# Editing a minibinder against a Streptomyces DF family protein

The target is a DF family (seleno)protein from an unclassified Streptomyces.

Target sequence: MNVEVLVIPDCPHSEPAAARVRQVLTELGLDDVEVSTRVITDQVQAERTGFTGSPTLLIDGHDPFTEPGRQAGLACRVYRTPDGFSGLPSPGQLRQALTSEPSQTRGDTRTGRVHEGKHGP

Starting binder: SKDLIFASNLIGELDYIIDWLEENGVDKKGLRSAKKLRKKFKELKRKGTANKKDMMKDFIELLESLQ

Here is the predicted structure of the unmutated complex.
């Protein structure tokens, strides 16, 4: 799994976004996942990368928060979270996105099934 | 021209916030603040005084106020 945080220059959400992603990865036991930051500097680059405002998160090249009608471009990104509008996705939204993108070759193949933990169908 | 493109893109983000707040929210203070900022960005764009860093700072401050 490859995670990229796309930002514009001087975005105050740059480090907070990367830090939140790393924190959630740690909570999920995905400490081996590399998190990189890429700076988007012009409209053409934004359009080519699917950057829809700073920060945009790409998981294996896919934006898990993409929405119909959202335009690629140099902008600030808005996320609608359970707590309202934010410049960052919530930790819960990140957990869902990082577990919904099937790119884990480490294979957490022993989760749940190796434990005695059955919780009925 | 980057500043004008950025202004246009942020006005679009503000349109989204405003439309959602009008349809779904009871946050009159937040709606008023978002409308005020959209008006400011439209004026900056029209006057040719749009500045990316300043608009980004103002937009982020609005988002923080809506939380």
């Amino acid at each position: 799994m490859n995670v990229e945080v796309l930002v514009i220059p001087d975005c105050p959400h740059s480090e907070p976004a990367a830090a939140r992603v790393r924190q959630v990865l740690t909570e999920l036991g995905l400490d081996d996942v590399e998190v990189s930051t890429r700076v988007i500097t012009d409209q053409v680059q934004a359009e080519r990368t699917g950057f829809t405002g700073s920060p945009t998160l790409l998981i294996d090249g896919h934006d898990p928060f993409t929405e119909p009608g959202r335009q690629a471009g140099l902008a600030c990104r808005v996320y609608r979270t359970p707590d309202g509008f934010s410049g960052l996705p919530s930790p819960g939204q990140l957990r869902q996105a990082l577990t919904s993108e099937p790119s884990q070759t480490r294979g957490d193949t022993r989760t749940g099934r190796v434990h005695e933990g059955k919780h009925g169908p | 021209s980057k500043d004008l493109i950025f202004a246009s893109n942020l006005i679009g983000e503000l349109d989204y916030i405003i439309d959602w707040l009008e349809e779904n929210g009871v946050d009159k203070k937040g709606l008023r603040s978002a409308k005020k900022l959209r008006k400011k960005f439209k004026e900056l764009k029209r006057k040719g005084t749009a500045n990316k860093k300043d608009m980004m700072k103002d937009f982020i401050e609005l988002l923080e106020s809506l939380q």

All structures and binding effects here are model predictions, and experiments might show something different.

## 1. Phe6Leu

With Phe6Leu, predicted affinity decreases relative to the starting binder, which serves as the template until a variant improves on it. Phe6, in the binder's first helix, rests against target Ile8, Leu74 and Ala75. Leucine reaches only Ala75, suggesting that it is too small to cover this hydrophobic patch.

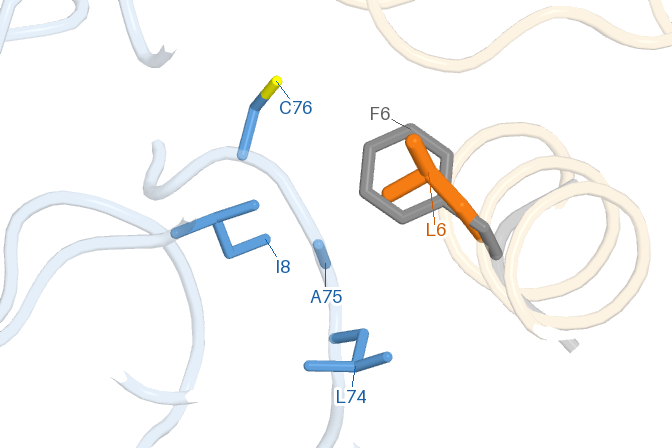
Phe6Leu near target Ile8, Leu74 and Ala75, with the old side chain gray, the new one orange and target residues blue. Only one of the repeated predictions is pictured each time, with dashes for its possible hydrogen bonds; the text goes by what most predictions agree on, which may be fewer bonds.

## 2. Met56Arg

The predicted effect of Met56Arg is negative. From the binder's third helix, Met56 touches target Ile8, Asp10, Cys11, Pro12 and Cys76. Arginine adds a hydrogen bond to the Asp10 backbone but gives up Ile8 and Cys11, while binder Lys53 loses its salt bridge to Asp10. A charged group probably suits this largely nonpolar site less well.

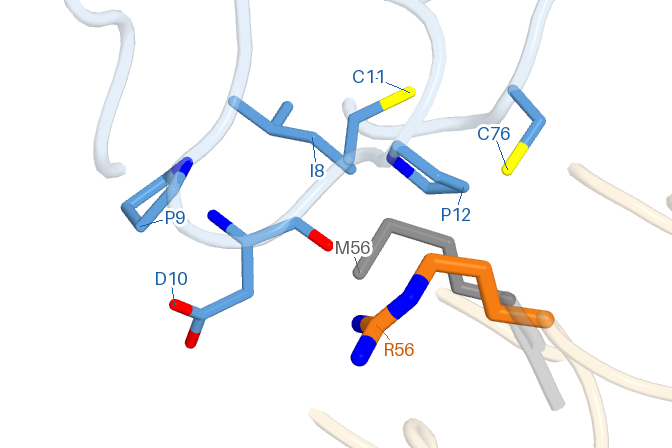
Met56Arg beside target residues Ile8 to Pro12 and Cys76.

## 3. Glu13Gln + Tyr16Glu + Lys53His

Together, Glu13Gln + Tyr16Glu + Lys53His decrease predicted affinity. In the first helix, position 13 trades its salt bridge to target Arg70 and its Val78 contact for a hydrogen bond to the Cys76 backbone. Glu16, replacing a loosely engaged tyrosine, now pairs with Arg70. In the third helix, His53 touches target Asp10 without lysine's salt bridge. No single edit can be blamed.

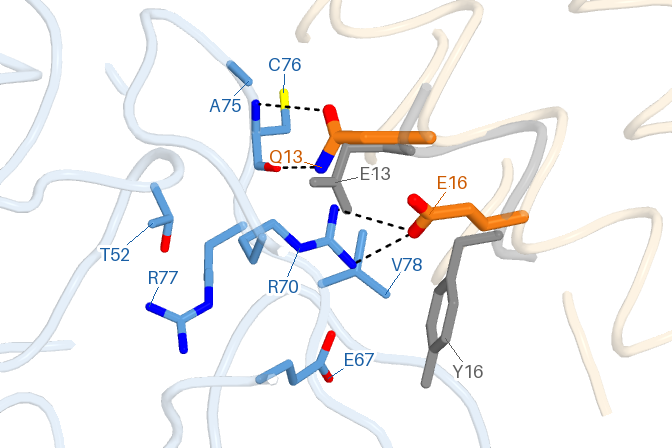
Glu13Gln and Tyr16Glu near target Glu67, Arg70, Cys76 and Val78.

## 4. Phe6Met

Predicted affinity decreases with Phe6Met. Methionine keeps target Leu74 and Ala75 but, like leucine, misses Ile8. Hydrophobicity alone seems insufficient here, perhaps because it takes a broad ring to span the patch.

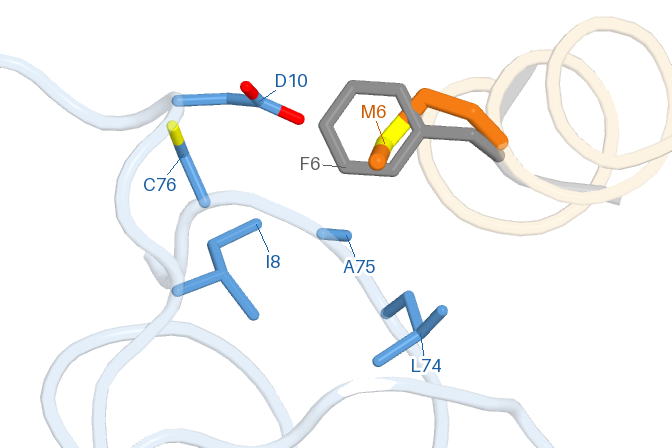
Phe6Met with target Ile8, Leu74 and Ala75.

## 5. Leu21Met

Leu21Met leaves predicted affinity about the same, so the template keeps leucine. Either side chain reaches from the first helix to target Phe85, consistent with one nonpolar residue standing in for another.

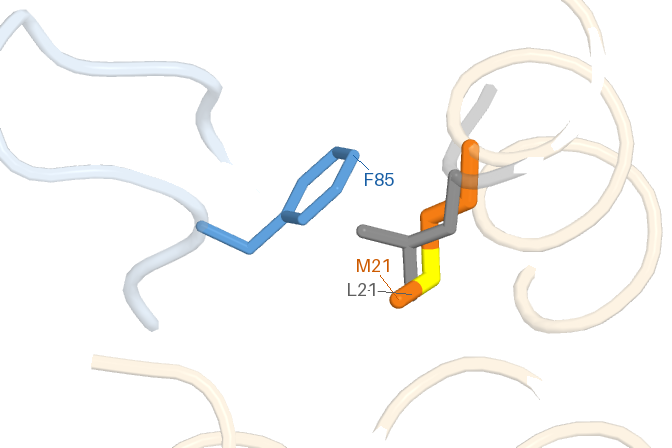
Leu21Met next to target Phe85.

## 6. Tyr16Glu + Leu21Met + Met56Val

For Tyr16Glu + Leu21Met + Met56Val, the predicted effect is negative. Glu16 gains a salt bridge to target Arg70 but sits near the like charge of target Glu67, and Met21 only grazes target Phe85. The short Val56 retains target Pro12 and Cys76 while losing Ile8, Asp10 and Cys11. Leu21Met is neutral alone, so charge repulsion and lost packing at 56 are the likelier causes.

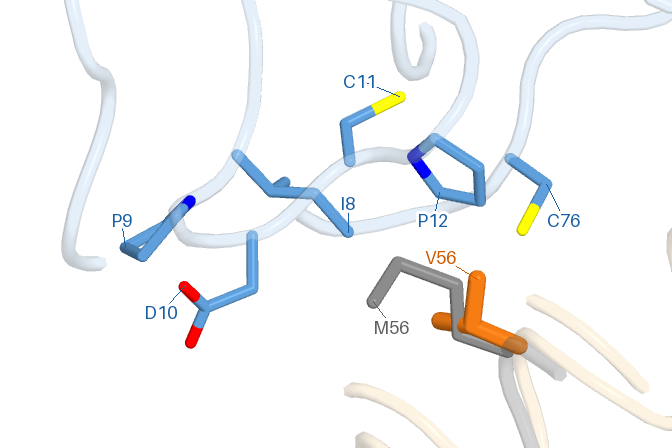
Met56Val facing target Ile8 to Pro12 and Cys76.

## 7. Lys2Arg

The predicted effect of Lys2Arg is neutral, and the edit is not kept. At the start of the first helix, both positively charged side chains form a hydrogen bond to the backbone of target Thr41.

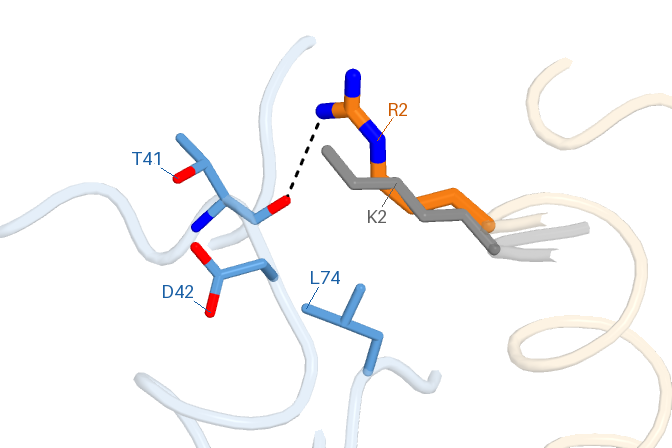
Lys2Arg near target Thr41, Asp42 and Leu74.

## 8. Leu66Tyr

Leu66Tyr increases predicted affinity, and this variant becomes the template. Both residues lie against target Phe85 from the end of the third helix, but tyrosine offers an aromatic ring, which may be a better partner for phenylalanine. The gain comes even though binder Gln67 loses its hydrogen bond to target Ser86.

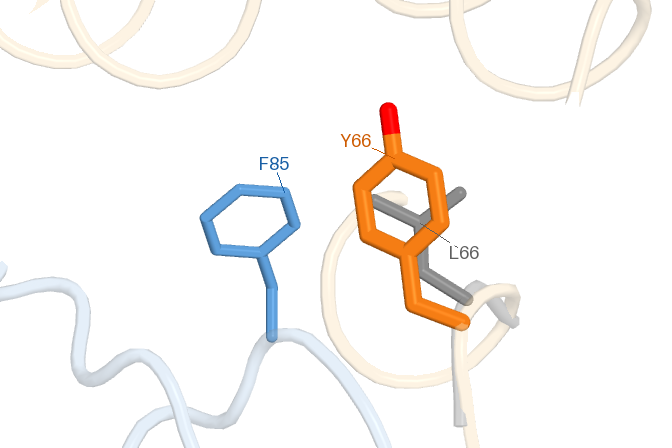
Leu66Tyr alongside target Phe85.

## 9. Phe6Tyr + Trp20Ile + Lys53Arg

Predicted affinity decreases with Phe6Tyr + Trp20Ile + Lys53Arg. Tyr6 keeps phenylalanine's partners, Ile20 in the first helix still meets target Arg80 and Phe85, and Arg53 forms a salt bridge to target Asp10, which Lys53 hardly reaches in this template. Binder Tyr16, however, loses the hydrogen bond it now makes to Arg80. That loss may matter, but the edited residues' own contacts do not explain the result.

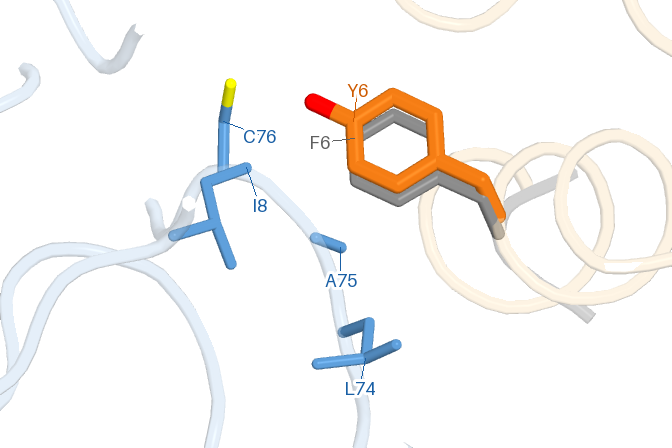
Phe6Tyr among target Ile8, Leu74, Ala75 and Cys76.

## 10. Lys2Leu + Glu13Gln + Trp20Tyr

The predicted effect of Lys2Leu + Glu13Gln + Trp20Tyr is positive, and all three edits enter the template. Leu2 gives up the hydrogen bond to target Thr41, while Tyr20 preserves tryptophan's contacts with target Arg80 and Phe85. Gln13 replaces the salt bridge to target Arg70 with a hydrogen bond, stays against Val78, and bonds to the backbone of target Thr52 and Cys76.

Unlike glutamate, glutamine can donate hydrogen bonds to backbone carbonyls, which could help against a loop. Still, the credit cannot be divided, and Glu13Gln also appears in the unfavorable variant 3.

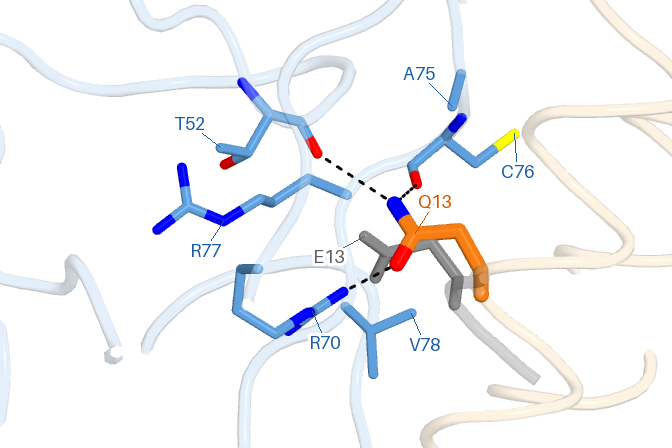
Glu13Gln with target Thr52, Arg70, Cys76 and Val78.

## 11. Tyr16His

Tyr16His decreases predicted affinity. In the current template, Tyr16 hydrogen-bonds to target Glu67 and Arg80 and leans on Arg70 and Val78. Histidine bonds to Glu67 and Arg70 but loses Arg80 and Val78, probably because it lacks tyrosine's reach.

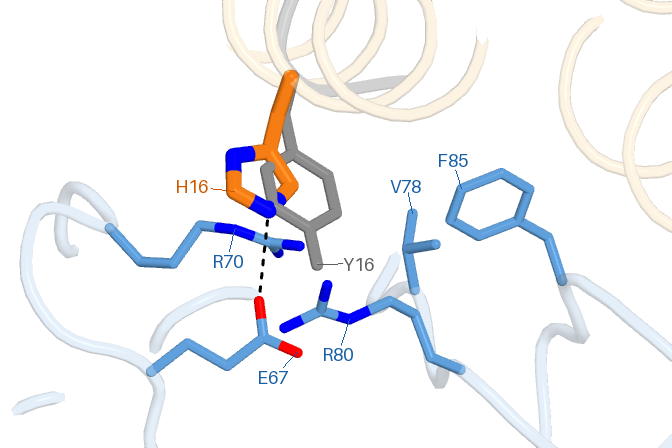
Tyr16His amid target Glu67, Arg70, Val78 and Arg80.

## 12. Met56Phe

Met56Phe has a negative predicted effect. The ring touches target Asp10, Cys11 and Cys76 but loses methionine's contacts with Ile8 and Pro12. Binder Phe6 and Leu10 also shed contacts, suggesting that a rigid ring disturbs packing where a flexible chain fits.

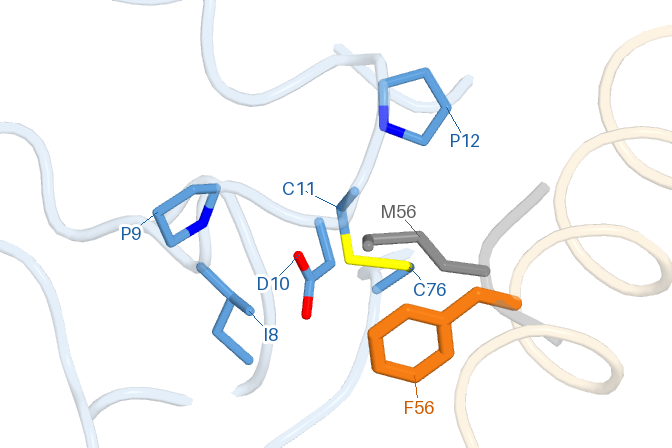
Met56Phe against target Ile8 to Pro12 and Cys76.

## 13. Asn9His

With Asn9His, predicted affinity decreases. Histidine keeps this first-helix position's hydrogen bond to target Gln43 and its contacts with Gly73 and Leu74. The bond to the Leu74 backbone disappears, and binder Ile5 parts from Gln43. The ring may fit awkwardly, though the contacts do not settle the cause.

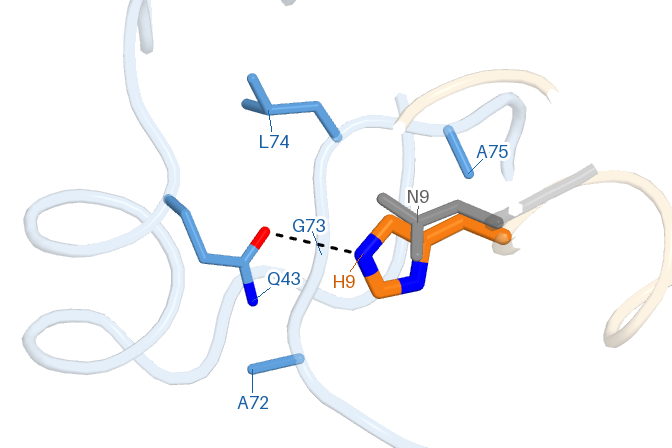
Asn9His near target Gln43, Gly73 and Leu74.

## 14. Gln13Asn

Predicted affinity is essentially unchanged by Gln13Asn, so glutamine stays. The shorter amide still bonds to target Arg70 and the Cys76 backbone and touches Val78. It misses the backbone of target Thr52, which suggests that this bond is dispensable.

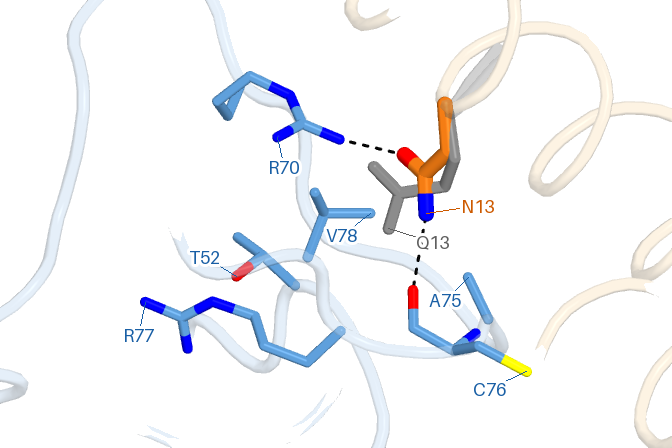
Gln13Asn beside target Thr52, Arg70, Cys76 and Val78.

## 15. Leu63Val

The predicted effect of Leu63Val is negative. Both side chains meet target Val78 and Ser86 from the third helix, so the local contacts offer no explanation. Among shifts elsewhere, binder Leu10 and Gln13 lose their hold on target Cys76. Valine, shorter and less suited to helices, may alter how the binder sits.

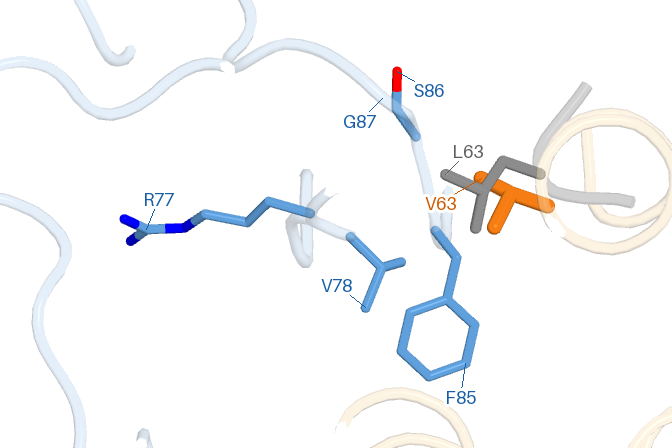
Leu63Val near target Val78, Phe85 and Ser86.

## 16. Tyr66Lys

Tyr66Lys decreases predicted affinity sharply. Lysine leaves target Phe85 and only brushes Asp83 and Ser86, while binder Leu63 loses target Val78. Together with Leu66Tyr, this suggests that covering Phe85 matters, with a ring doing it best and a charged chain poorly.

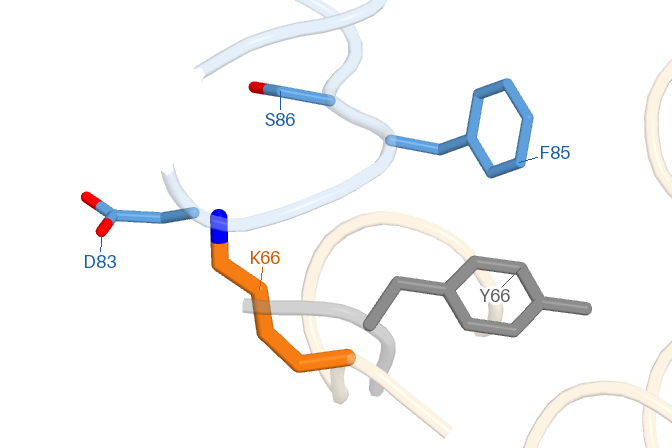
Tyr66Lys with target Asp83, Phe85 and Ser86.

## 17. Leu10Gln

Predicted affinity increases with Leu10Gln, which joins the template. Glutamine keeps this first-helix position's contacts with target Ala75 and Cys76 and adds a hydrogen bond to the Cys76 backbone. Binder Gln13 moves its own backbone bond from Cys76 to Val78 and settles against target Cys76 and Arg77. The likely benefit is that more of the loop's backbone finds polar partners without sacrificing packing.

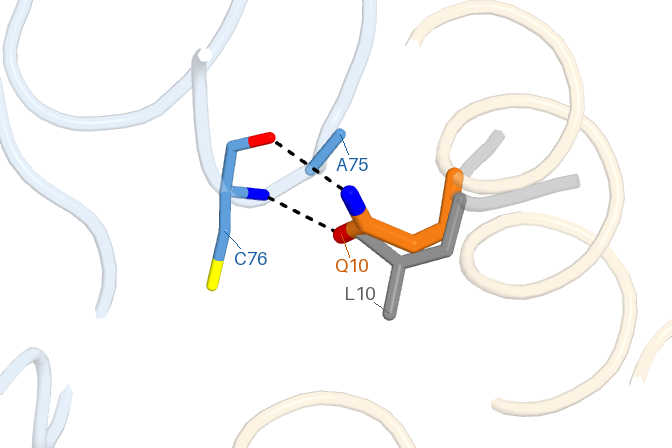
Leu10Gln next to target Ala75 and Cys76.

## 18. Asn9Met

Asn9Met has a neutral predicted effect and is not carried forward. Methionine drops the hydrogen bonds to target Gln43 and the Leu74 backbone, instead lying along Gln43, Gln71, Gly73 and Leu74. Wider packing may compensate, which would make histidine's poorer result a matter of shape as well as lost bonding.

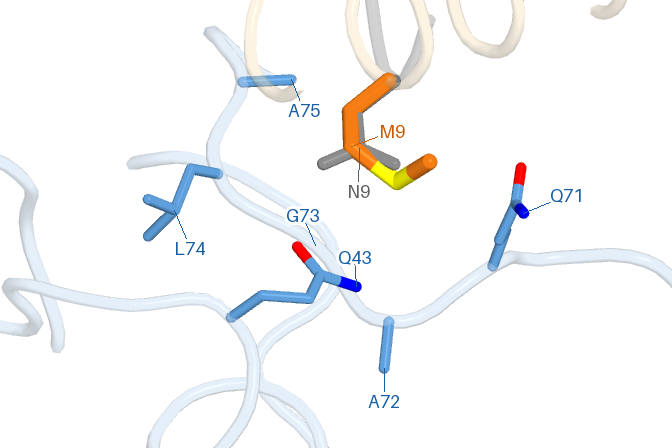
Asn9Met along target Gln43, Gln71, Gly73 and Leu74.

## The best design

Variant 17 is the best overall, carrying Lys2Leu + Leu10Gln + Glu13Gln + Trp20Tyr + Leu66Tyr. Its predicted affinity is far above the starting binder's, and its interface is modelled with confidence.

Final sequence: SLDLIFASNQIGQLDYIIDYLEENGVDKKGLRSAKKLRKKFKELKRKGTANKKDMMKDFIELLESYQ

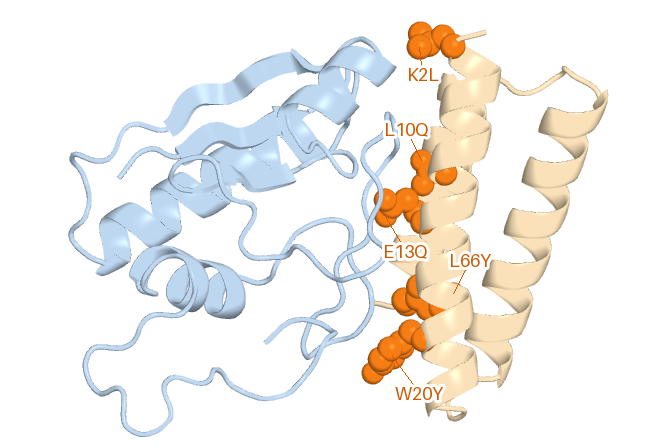
The final complex, with the target pale blue, the binder pale orange and side chains that differ from the start as orange spheres.

## What this target wants

The site consists mostly of loops, and the predictions favor a binder that pairs with their backbone while covering their nonpolar side chains. Along target Cys76 to Val78, that means amides: glutamine at binder position 10, and glutamine or asparagine at 13. Nearby, Tyr16 has the reach to link target Glu67 and Arg80.

Around target Phe85, the predictions favor tyrosine at binder position 66, accompanied by Ile17, Tyr20 and leucine or methionine at 21. Around target Ile8, they favor Phe6 and the flexible Met56, while binder Phe59, Ile60 and Leu63 complete the third helix's nonpolar face. Position 2 appears tolerant, and position 9 accepts asparagine or methionine.

Above all, the predictions argue against lysine at 66. They also disfavor leucine or methionine at 6, a charge or rigid ring at 56, histidine at 9 or 16, and valine at 63.